A binder at this site has to reconcile two kinds of chemistry. Isoleucine, valine and leucine side chains invite nonpolar packing, but they lie among charged groups and backbone atoms that are costly to shield from water without a polar partner. The target is the phosphocarrier protein HPr from Clostridia, and the binder is a nanobody of 115 residues. The structures and binding outcomes described here are all computed predictions, and none has been measured.

Target sequence: MVSEKVIVLNPTGLHARPAAQLIKTAAQFKSHIIISKDNQQGSAKSLIALLGLGIRQGTEITVMAEGPDEEDALSSLIELIRSGFGELKSY

Starting nanobody: QVQLVESGGGLVQAGGSLRLSCAASGFTTPIHVMAWYRQAPGKEREWVAAIVVSTDETKYADSVKGRFTISRDNAKNTVYLQMNSLKPEDTAVYYCYVEAKNTYWGQGTQVTVSA

Backbone model:
Amino acid sequence: MVSEKVIVLNPTGLHARPAAQLIKTAAQFKSHIIISKDNQQGSAKSLIALLGLGIRQGTEITVMAEGPDEEDALSSLIELIRSGFGELKSY
Amino acid sequence: QVQLVESGGGLVQAGGSLRLSCAASGFTTPIHVMAWYRQAPGKEREWVAAIVVSTDETKYADSVKGRFTISRDNAKNTVYLQMNSLKPEDTAVYYCYVEAKNTYWGQGTQVTVSA
């Protein structure tokens, strides 16, 4: 199992569109992937779980991955979150 | 050994200004984000502002937009928070936050805004 913390900086946080992008990326991996906020967690492959976490701009979250491709899964999700789901400037 | 050294807090009258600084040292991996959070007594810690190191893009919580400015000095790995038009509601402990390979929090600096 691997994990990493990251701040969510895109204006809409992990609402419907960013959550769908995260699910699409997570679905490429065999690993079990969990998003944690404080004492709450949910599968990165479940829209209802992700929306239920209430992740807004400025929220620090933990991404955890466990499985045969766990390091690639973690790296890809952290990169997606850090890029802001297309809502931040890219230079 | 990562260190975050915060400074610039204090007591100020409403309408006044303060500038917070956070000097970051001991990092062996790239810093991605520098940010400020705050926590008032009896409240949850809340995000205030962030700067994305690679692009210098800045983001602000709605409650501070137009009053606070986050900036950094790349040469010194230092992040600043210029706080203008301060209100009693801004009274809190302000925490420096750095995201690199790991995430790190400062010990906090008290800001008190009197009416």
């Amino acid at each position: 199992m691997v994990s990493e913390k990251v701040i969510v900086l895109n204006p809409t946080g992990l609402h419907a569109r960013p959550a769908a992008q995260l699910i699409k990326t997570a679905a490429q991996f065999k690993s079990h992937i969990i998003i944690s906020k404080d004492n709450q967690q949910g599968s990165a492959k479940s829209l209802i779980a992700l929306l239920g976490l209430g992740i807004r701009q400025g929220t620090e979250i933990t991404v955890m991955a466990e499985g045969p491709d766990e390091e690639d899964a973690l790296s890809s999700l952290i990169e997606l979150i850090r890029s802001g789901f297309g809502e931040l400037k890219s230079y | 050994q990562v260190q975050l050294v915060e400074s610039g807090g204090g007591l100020v009258q409403a309408g006044g200004s303060l500038r917070l600084s956070c000097a970051a040292s001991g990092f062996t991996t790239p810093i991605h984000v520098m940010a400020w959070y705050r926590q008032a007594p009896g409240k949850e810690r809340e995000w205030v502002a962030a700067i994305v190191v690679s692009t210098d893009e800045t983001k602000y919580a709605d409650s501070v937009k137009g009053r606070f400015t986050i900036s950094r000095d790349n040469a010194k790995n230092t992040v600043y928070l210029q706080m203008n038009s301060l209100k009693p509601e801004d009274t809190a402990v302000y925490y420096c936050y750095v995201e690199a390979k790991n995430t790190y929090w400062g010990q906090g600096t008290q800001v008190t805004v009197s009416a």

Residues are numbered sequentially along each chain, not by an antibody scheme. The target presents Glu4, Lys5, Val6, Ile7, Gly58 and Glu60 on strands, Arg82 on a helix, and Leu9, Gln57, Leu88, Lys89 and Ser90 in loops. At the start, the nanobody's CDR3 lies along the strands, CDR2 reaches Leu9 and the target's C-terminal loop, and CDR1 meets Ile7, Leu9 and Arg82. Framework residues Tyr37 and Trp47 cover the area around target Gly58. Each round modifies the baseline, meaning the best design so far.

## Round 1: Y97F

With Y97F in CDR3, the nanobody is expected to be a much weaker binder. Its Tyr97 rests against target Ile7 and Glu60 and hydrogen bonds to Glu60. Phenylalanine removes only the hydroxyl, yet the complex can no longer be modelled reliably. A plausible reading is that a large ring beside this carboxylate is tolerated only when it brings a polar partner.

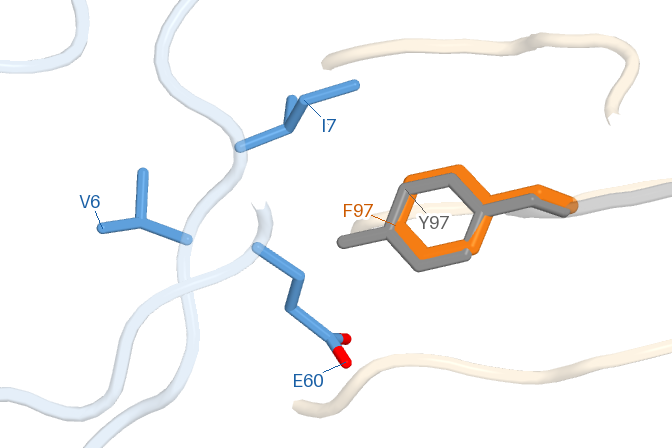
Y97F is shown with target Val6, Ile7 and Glu60, with the old side chain in gray, the new one in orange and target residues in blue. These views use one predicted model apiece and draw its polar contacts as dashes; the text follows the consensus of the predictions, so the two can differ.

## Round 2: T55V and E57L

Together, T55V and E57L in CDR2 are expected to hurt binding. In the baseline, Thr55 touches target Tyr91, while Glu57 lies against Leu88 and Lys89 and hydrogen bonds to the Lys89 backbone. Val55 makes no lasting contact, and Leu57 meets Leu88 and Tyr91 but cannot form that bond. The new nonpolar contact apparently does not repay the losses, though the two changes cannot be judged separately.

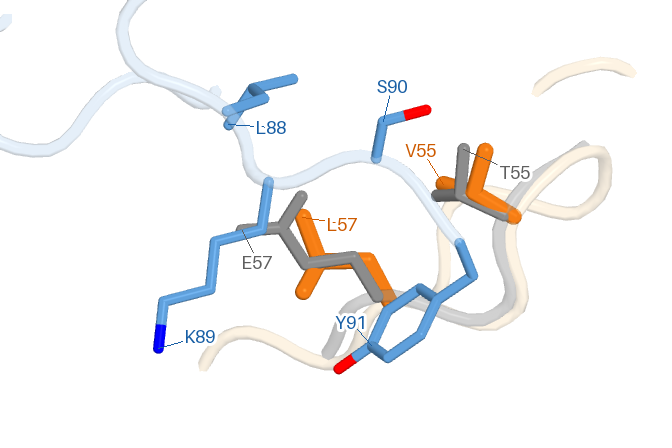
T55V and E57L are shown with target Leu88, Lys89, Ser90 and Tyr91.

## Round 3: E57Y

Predicted affinity decreases sharply with E57Y. A broad, rigid ring replaces the flexible acid that holds the backbone of target Lys89, and no dependable binding arrangement emerges. The ring may be hard to accommodate against the C-terminal loop, but there are no new contacts to confirm this.

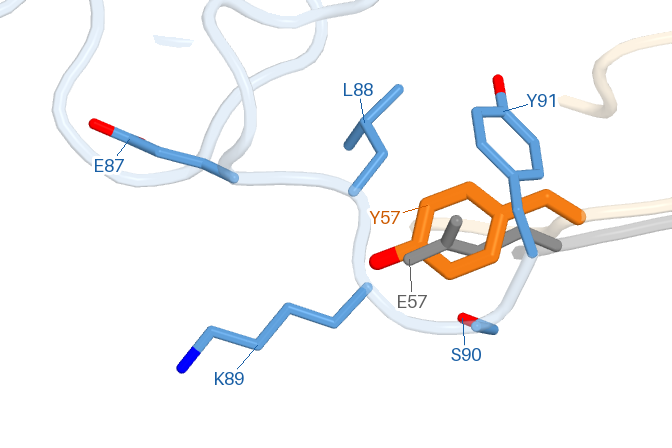
E57Y is shown beside the target loop from Glu87 to Tyr91.

## Round 4: E57G and Y97E

The variant carrying E57G and Y97E comes out far behind in the prediction, and its placement on the target is uncertain. Glycine removes the side chain that meets target Leu88 and Lys89. Glutamate at binder position 97 would put a negative charge near target Glu60 and offer less nonpolar surface to Ile7. Either could account for the result.

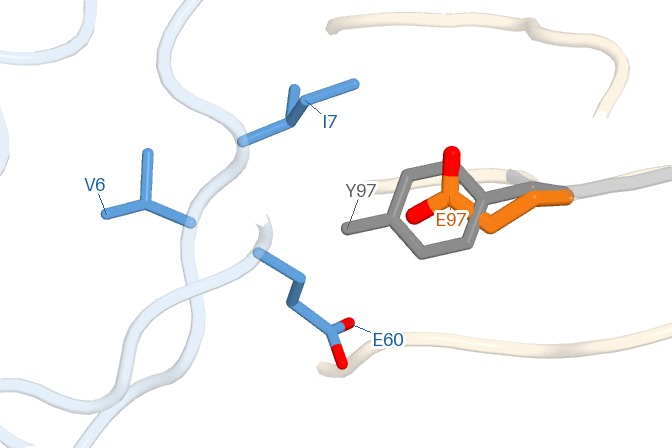
Y97E is shown with target Val6, Ile7 and Glu60, with the variant laid onto the earlier design's pose.

## Round 5: Y97I

On its own, Y97I is predicted to make the nanobody bind much more weakly. Isoleucine gives up the hydrogen bond to target Glu60, and no trustworthy model shows it taking over the contact with Ile7. It branches right next to the backbone, so its shape may be a poor fit here even though it is hydrophobic.

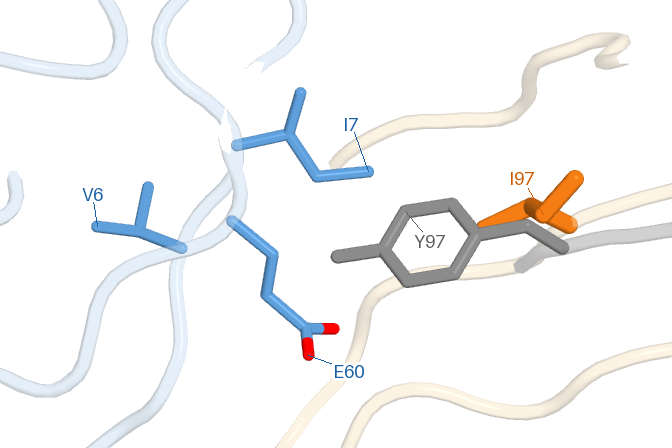
Y97I is shown with target Val6, Ile7 and Glu60.

## Round 6: H32T and E99G

Combining H32T in CDR1 with E99G in CDR3 is expected to hurt binding severely. Binder His32 leans on target Arg82, and binder Glu99 forms a salt bridge with that same arginine, touches Val6 and hydrogen bonds to the Ile7 backbone. With both replaced, the prediction finds no convincing complex. Glu99 has more to lose and seems the likelier cause, but this round does not isolate it.

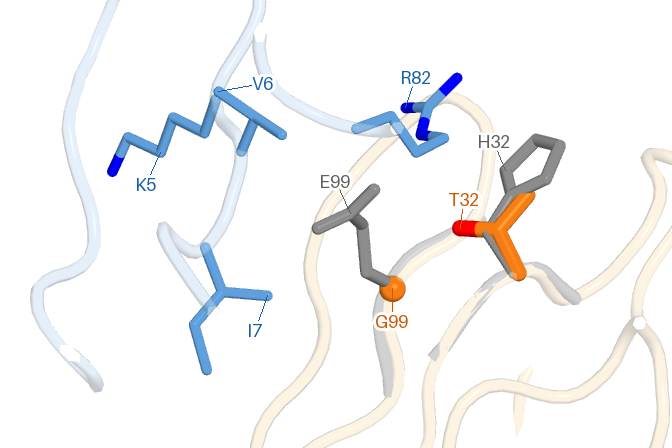
H32T and E99G are shown with target Lys5, Val6, Ile7 and Arg82, with the variant laid onto the earlier design's pose.

## Round 7: E57A

E57A yields what is expected to be a weaker binder. Alanine keeps neither the contacts of Glu57 with target Leu88 and Lys89 nor its hydrogen bond to the loop backbone. A methyl group is probably too short to engage this loop. The starting design is still the baseline.

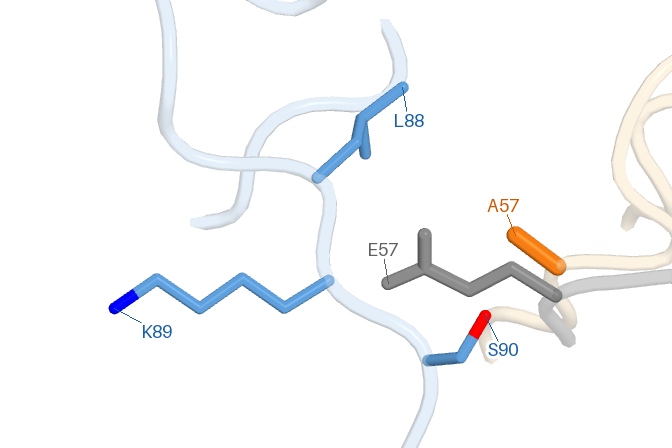
E57A is shown with target Leu88, Lys89 and Ser90.

## Round 8: E57I and Y97L

With E57I and Y97L, the nanobody is predicted to bind more tightly, and this design becomes the baseline. Ile57 only grazes target Leu88 and Ser90, and Leu97 keeps the contact with Ile7 while leaving Glu60. The hydrogen bonds of both original side chains are gone, so neither is indispensable.

Elsewhere, binder His32 and the backbone of Ala100 gain hydrogen bonds to target Arg82, and Thr103 settles against Glu60, while Val33 and Tyr37 lose touch with Ile7. The benefit may come from this reseating, with leucine perhaps fitting against Ile7 better than phenylalanine or isoleucine. Neither change is tried alone, so the credit belongs to the pair.

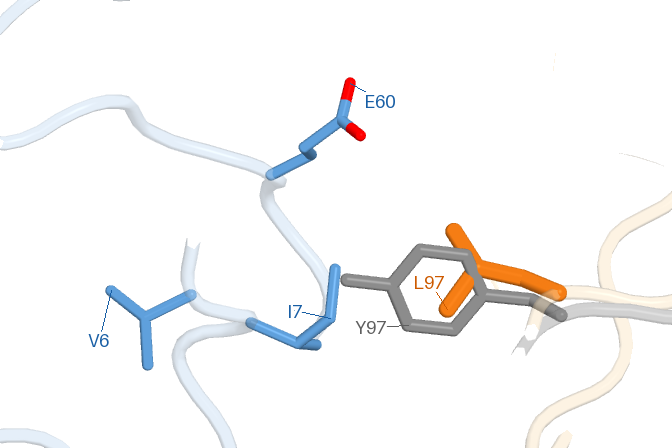
Y97L is shown with target Val6, Ile7 and Glu60.

## Round 9: I57F

I57F puts the design far behind the new baseline in the prediction. The light contact of Ile57 with target Leu88 and Ser90 gives way to a complex that cannot be placed with any certainty. Taken with tyrosine in round 3, this suggests that an aromatic ring is too bulky or too rigid for this spot.

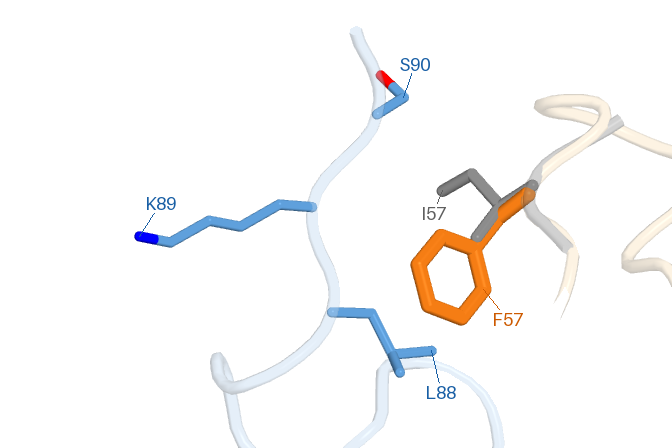
I57F is shown with target Leu88, Lys89 and Ser90.

## Round 10: K59R and T103P

The pair K59R in CDR2 and T103P in CDR3 brings a large decrease in predicted affinity and leaves no reliable model. Binder Lys59 lies against target Leu88, where arginine would keep the charge but add a broader tip. Binder Thr103 touches Lys5 and Glu60 and hydrogen bonds to Glu60. Proline lacks the hydroxyl and constrains the backbone, which makes it a natural suspect, although arginine may contribute.

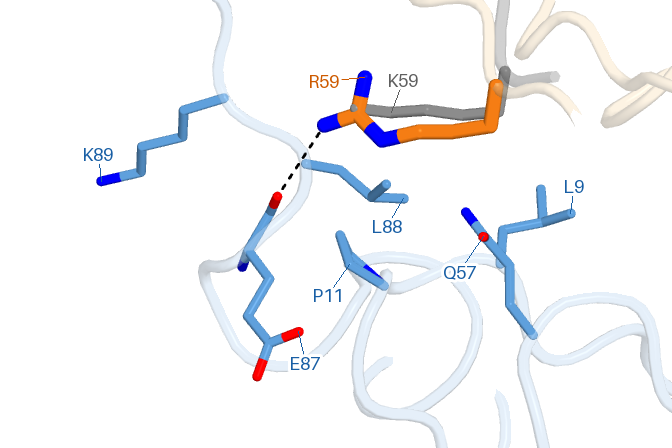
K59R is shown with nearby target residues, including Leu9, Gln57, Glu87 and Leu88.

## Round 11: L97I and E99D

Making L97I and E99D together is expected to give a far weaker binder. Both changes look conservative, yet the binding arrangement becomes doubtful. Isoleucine moves the branch point of the side chain facing target Ile7, repeating the residue that fared poorly in round 5. Aspartate is one carbon shorter than Glu99 and may be unable to reach both Arg82 and the Ile7 backbone, but its own effect is unresolved.

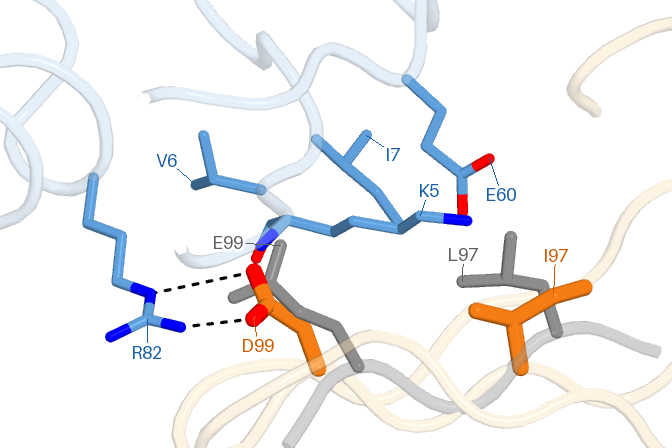
L97I and E99D are shown with target Lys5, Val6, Ile7, Glu60 and Arg82.

## Round 12: T28S

T28S in CDR1 leaves predicted affinity about the same. Neither threonine nor serine is in regular contact with the target, so removing a methyl group plausibly matters little. Binder Ile57 sits more firmly against target Ser90 in this model, without a clear benefit, and the baseline keeps Thr28.

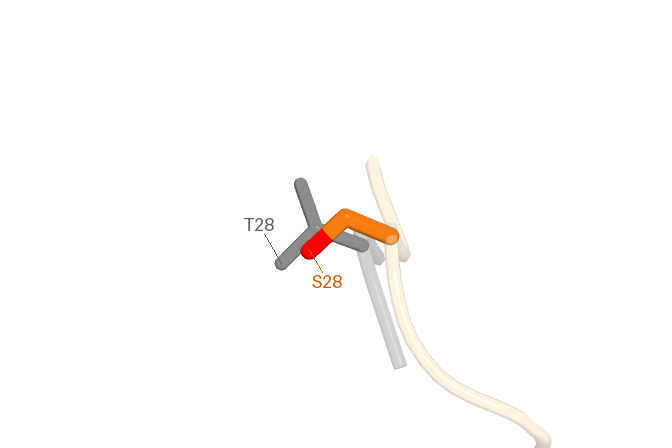
T28S is shown with no target residue close enough to be drawn.

## Round 13: K59M

Predicted affinity increases with K59M, which is carried forward. Where lysine meets target Leu88, methionine lies against Leu9. A long, flexible, uncharged side chain probably suits that leucine because it can cover it without burying a charge.

Binder Val33 also regains target Ile7, Asn102 forms a hydrogen bond to the Lys5 backbone, and Thr103 reaches Val6. In exchange, Ala50 leaves Leu9, and Thr103 no longer presses against Glu60, although their hydrogen bond remains.

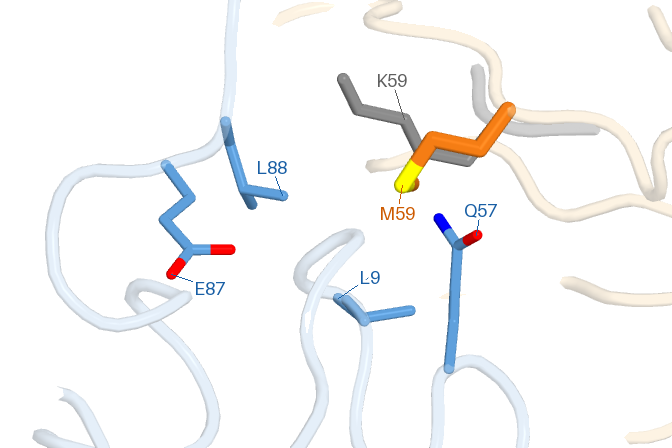
K59M is shown with target Leu9, Gln57, Glu87 and Leu88.

## Round 14: K101R

K101R in CDR3 is expected to make little difference. Lysine and arginine both carry a positive charge, and each only brushes target Glu4. The prediction shows no real preference between them at this edge of the interface, so Lys101 stays.

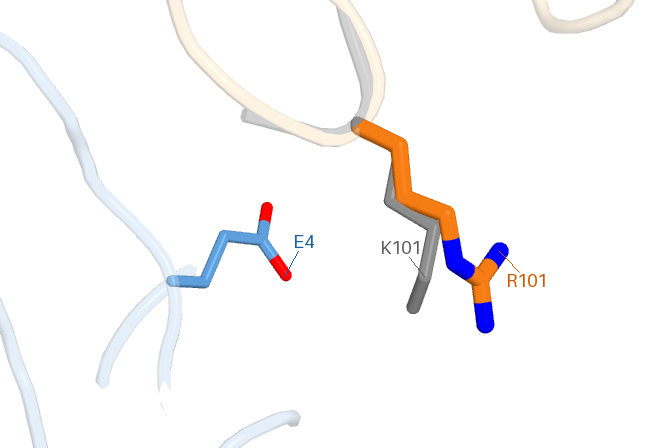
K101R is shown with target Glu4.

## Round 15: T29G and A100P

The design with T29G in CDR1 and A100P in CDR3 comes out ahead in the prediction and becomes the baseline. Binder position 29 has no lasting contact with the target before or after. Pro100 only skims target Arg82, losing the backbone hydrogen bond that Ala100 makes, while binder Lys101 gains firmer contact with Glu4. These contacts do not readily explain the gain. Proline may steady CDR3, or glycine may let CDR1 relax, but neither is tested separately.

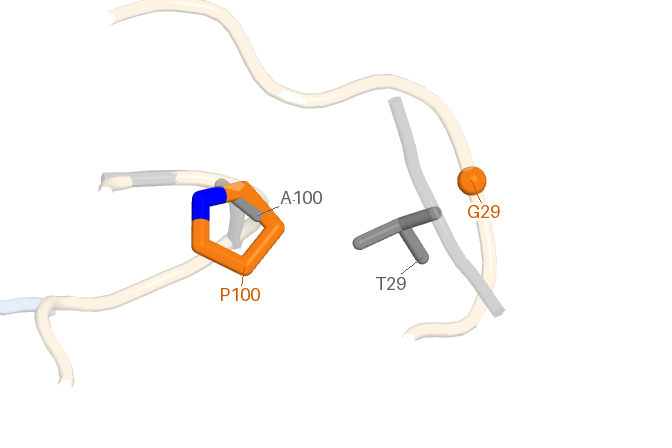
T29G and A100P are shown with no target residue close enough to be drawn.

## Round 16: M59G

M59G is expected to hurt binding greatly. It removes the side chain that covers target Leu9, and the modelled complex is no longer credible. This fits a need for a substantial side chain here, though the extra backbone freedom of glycine could also unsettle the nanobody.

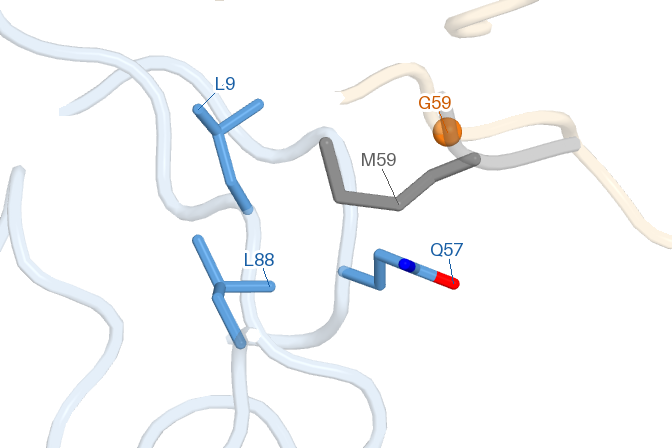
M59G is shown with target Leu9, Gln57 and Leu88.

## Round 17: K101A and T103A

With K101A and T103A, the nanobody is predicted to bind far more weakly. Ala101 does not reach target Glu4. Ala103 retains only faint contact with Lys5 and Glu60, losing the threonine's hold on Val6 and its hydrogen bond to Glu60. The losses spread: binder Val33 leaves Ile7, Asn102 leaves Glu4, and framework Trp105 loses its own hydrogen bond to Glu60. The two side chains seem jointly to keep CDR3 seated, in unknown shares.

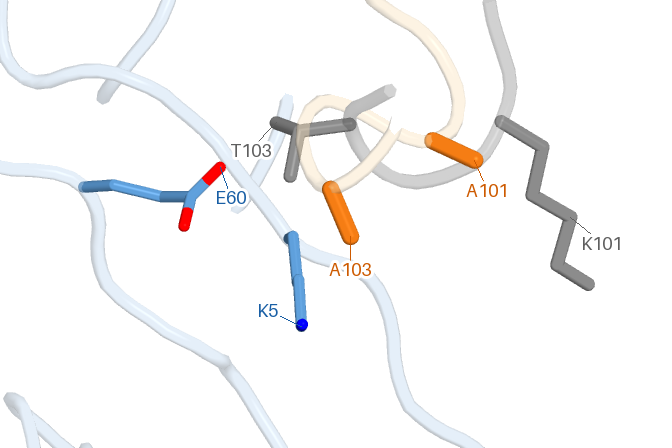
K101A and T103A are shown with target Lys5 and Glu60, with the old binder laid onto the new pose.

## Round 18: N102Q

N102Q in CDR3 causes a steep decrease in predicted affinity. Asn102 rests against target Glu4 and hydrogen bonds to the Lys5 backbone, whereas glutamine makes only glancing contact with Lys5 and Arg82. Binder Glu99 gains closer contact with Arg82 and the Pro100 backbone hydrogen bonds to it, but these do not compensate. The extra carbon probably carries the amide past its partner on the strand.

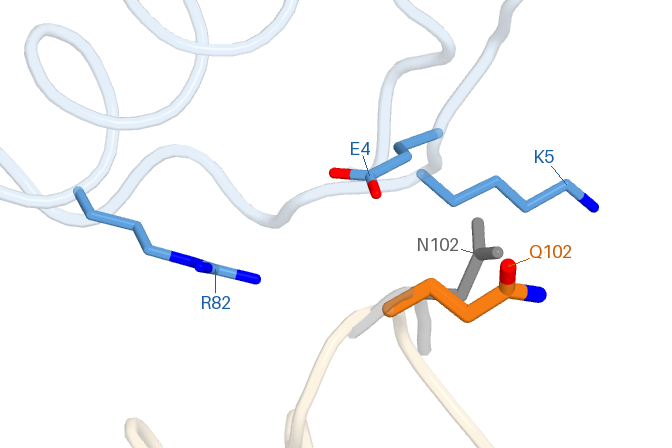
N102Q is shown with target Glu4, Lys5 and Arg82.

## The resulting design

The best design overall is the baseline from round 15, which carries T29G, E57I, K59M, Y97L and A100P. It is predicted to bind far more tightly than the starting nanobody, and its interface is modelled with confidence.

Final nanobody: QVQLVESGGGLVQAGGSLRLSCAASGFTGPIHVMAWYRQAPGKEREWVAAIVVSTDITMYADSVKGRFTISRDNAKNTVYLQMNSLKPEDTAVYYCLVEPKNTYWGQGTQVTVSA

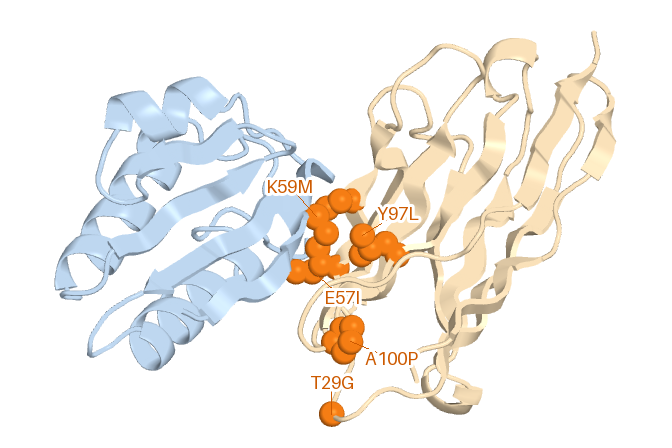
The whole final complex is shown with the target in pale blue, the binder in pale orange and the side chains that differ from the start as orange spheres.

## What this target wants

The predictions favor a CDR3 whose polar side chains are the right length to meet the target's strands. Binder Glu99 links the Ile7 backbone to Arg82, which His32 also holds, and Asn102 bonds to the Lys5 backbone. Thr103 and Trp105 supply hydrogen bonds to target Glu60, and either lysine or arginine serves at position 101 near Glu4. The case for Asn102 rests on a single change, while Glu99 and Thr103 are replaced only in pairs.

Over the nonpolar patches, the predictions favor aliphatic side chains of particular shapes: Met59 and Val33 on target Leu9, and Leu97 on Ile7 in combination with Ile57 against the Leu88 to Ser90 loop. Framework Tyr37 and Trp47 meet target Gly58 in both the starting and final designs. Gly29 and Pro100 are favored as a pair, possibly through loop shape.

The predictions argue against aromatic rings or alanine at binder position 57, phenylalanine or isoleucine at 97, glycine at 59, glutamine at 102, and trimming 101 and 103 together. Chemical similarity is a poor guide at this site, where one extra carbon or a shifted branch can cost much of the predicted affinity.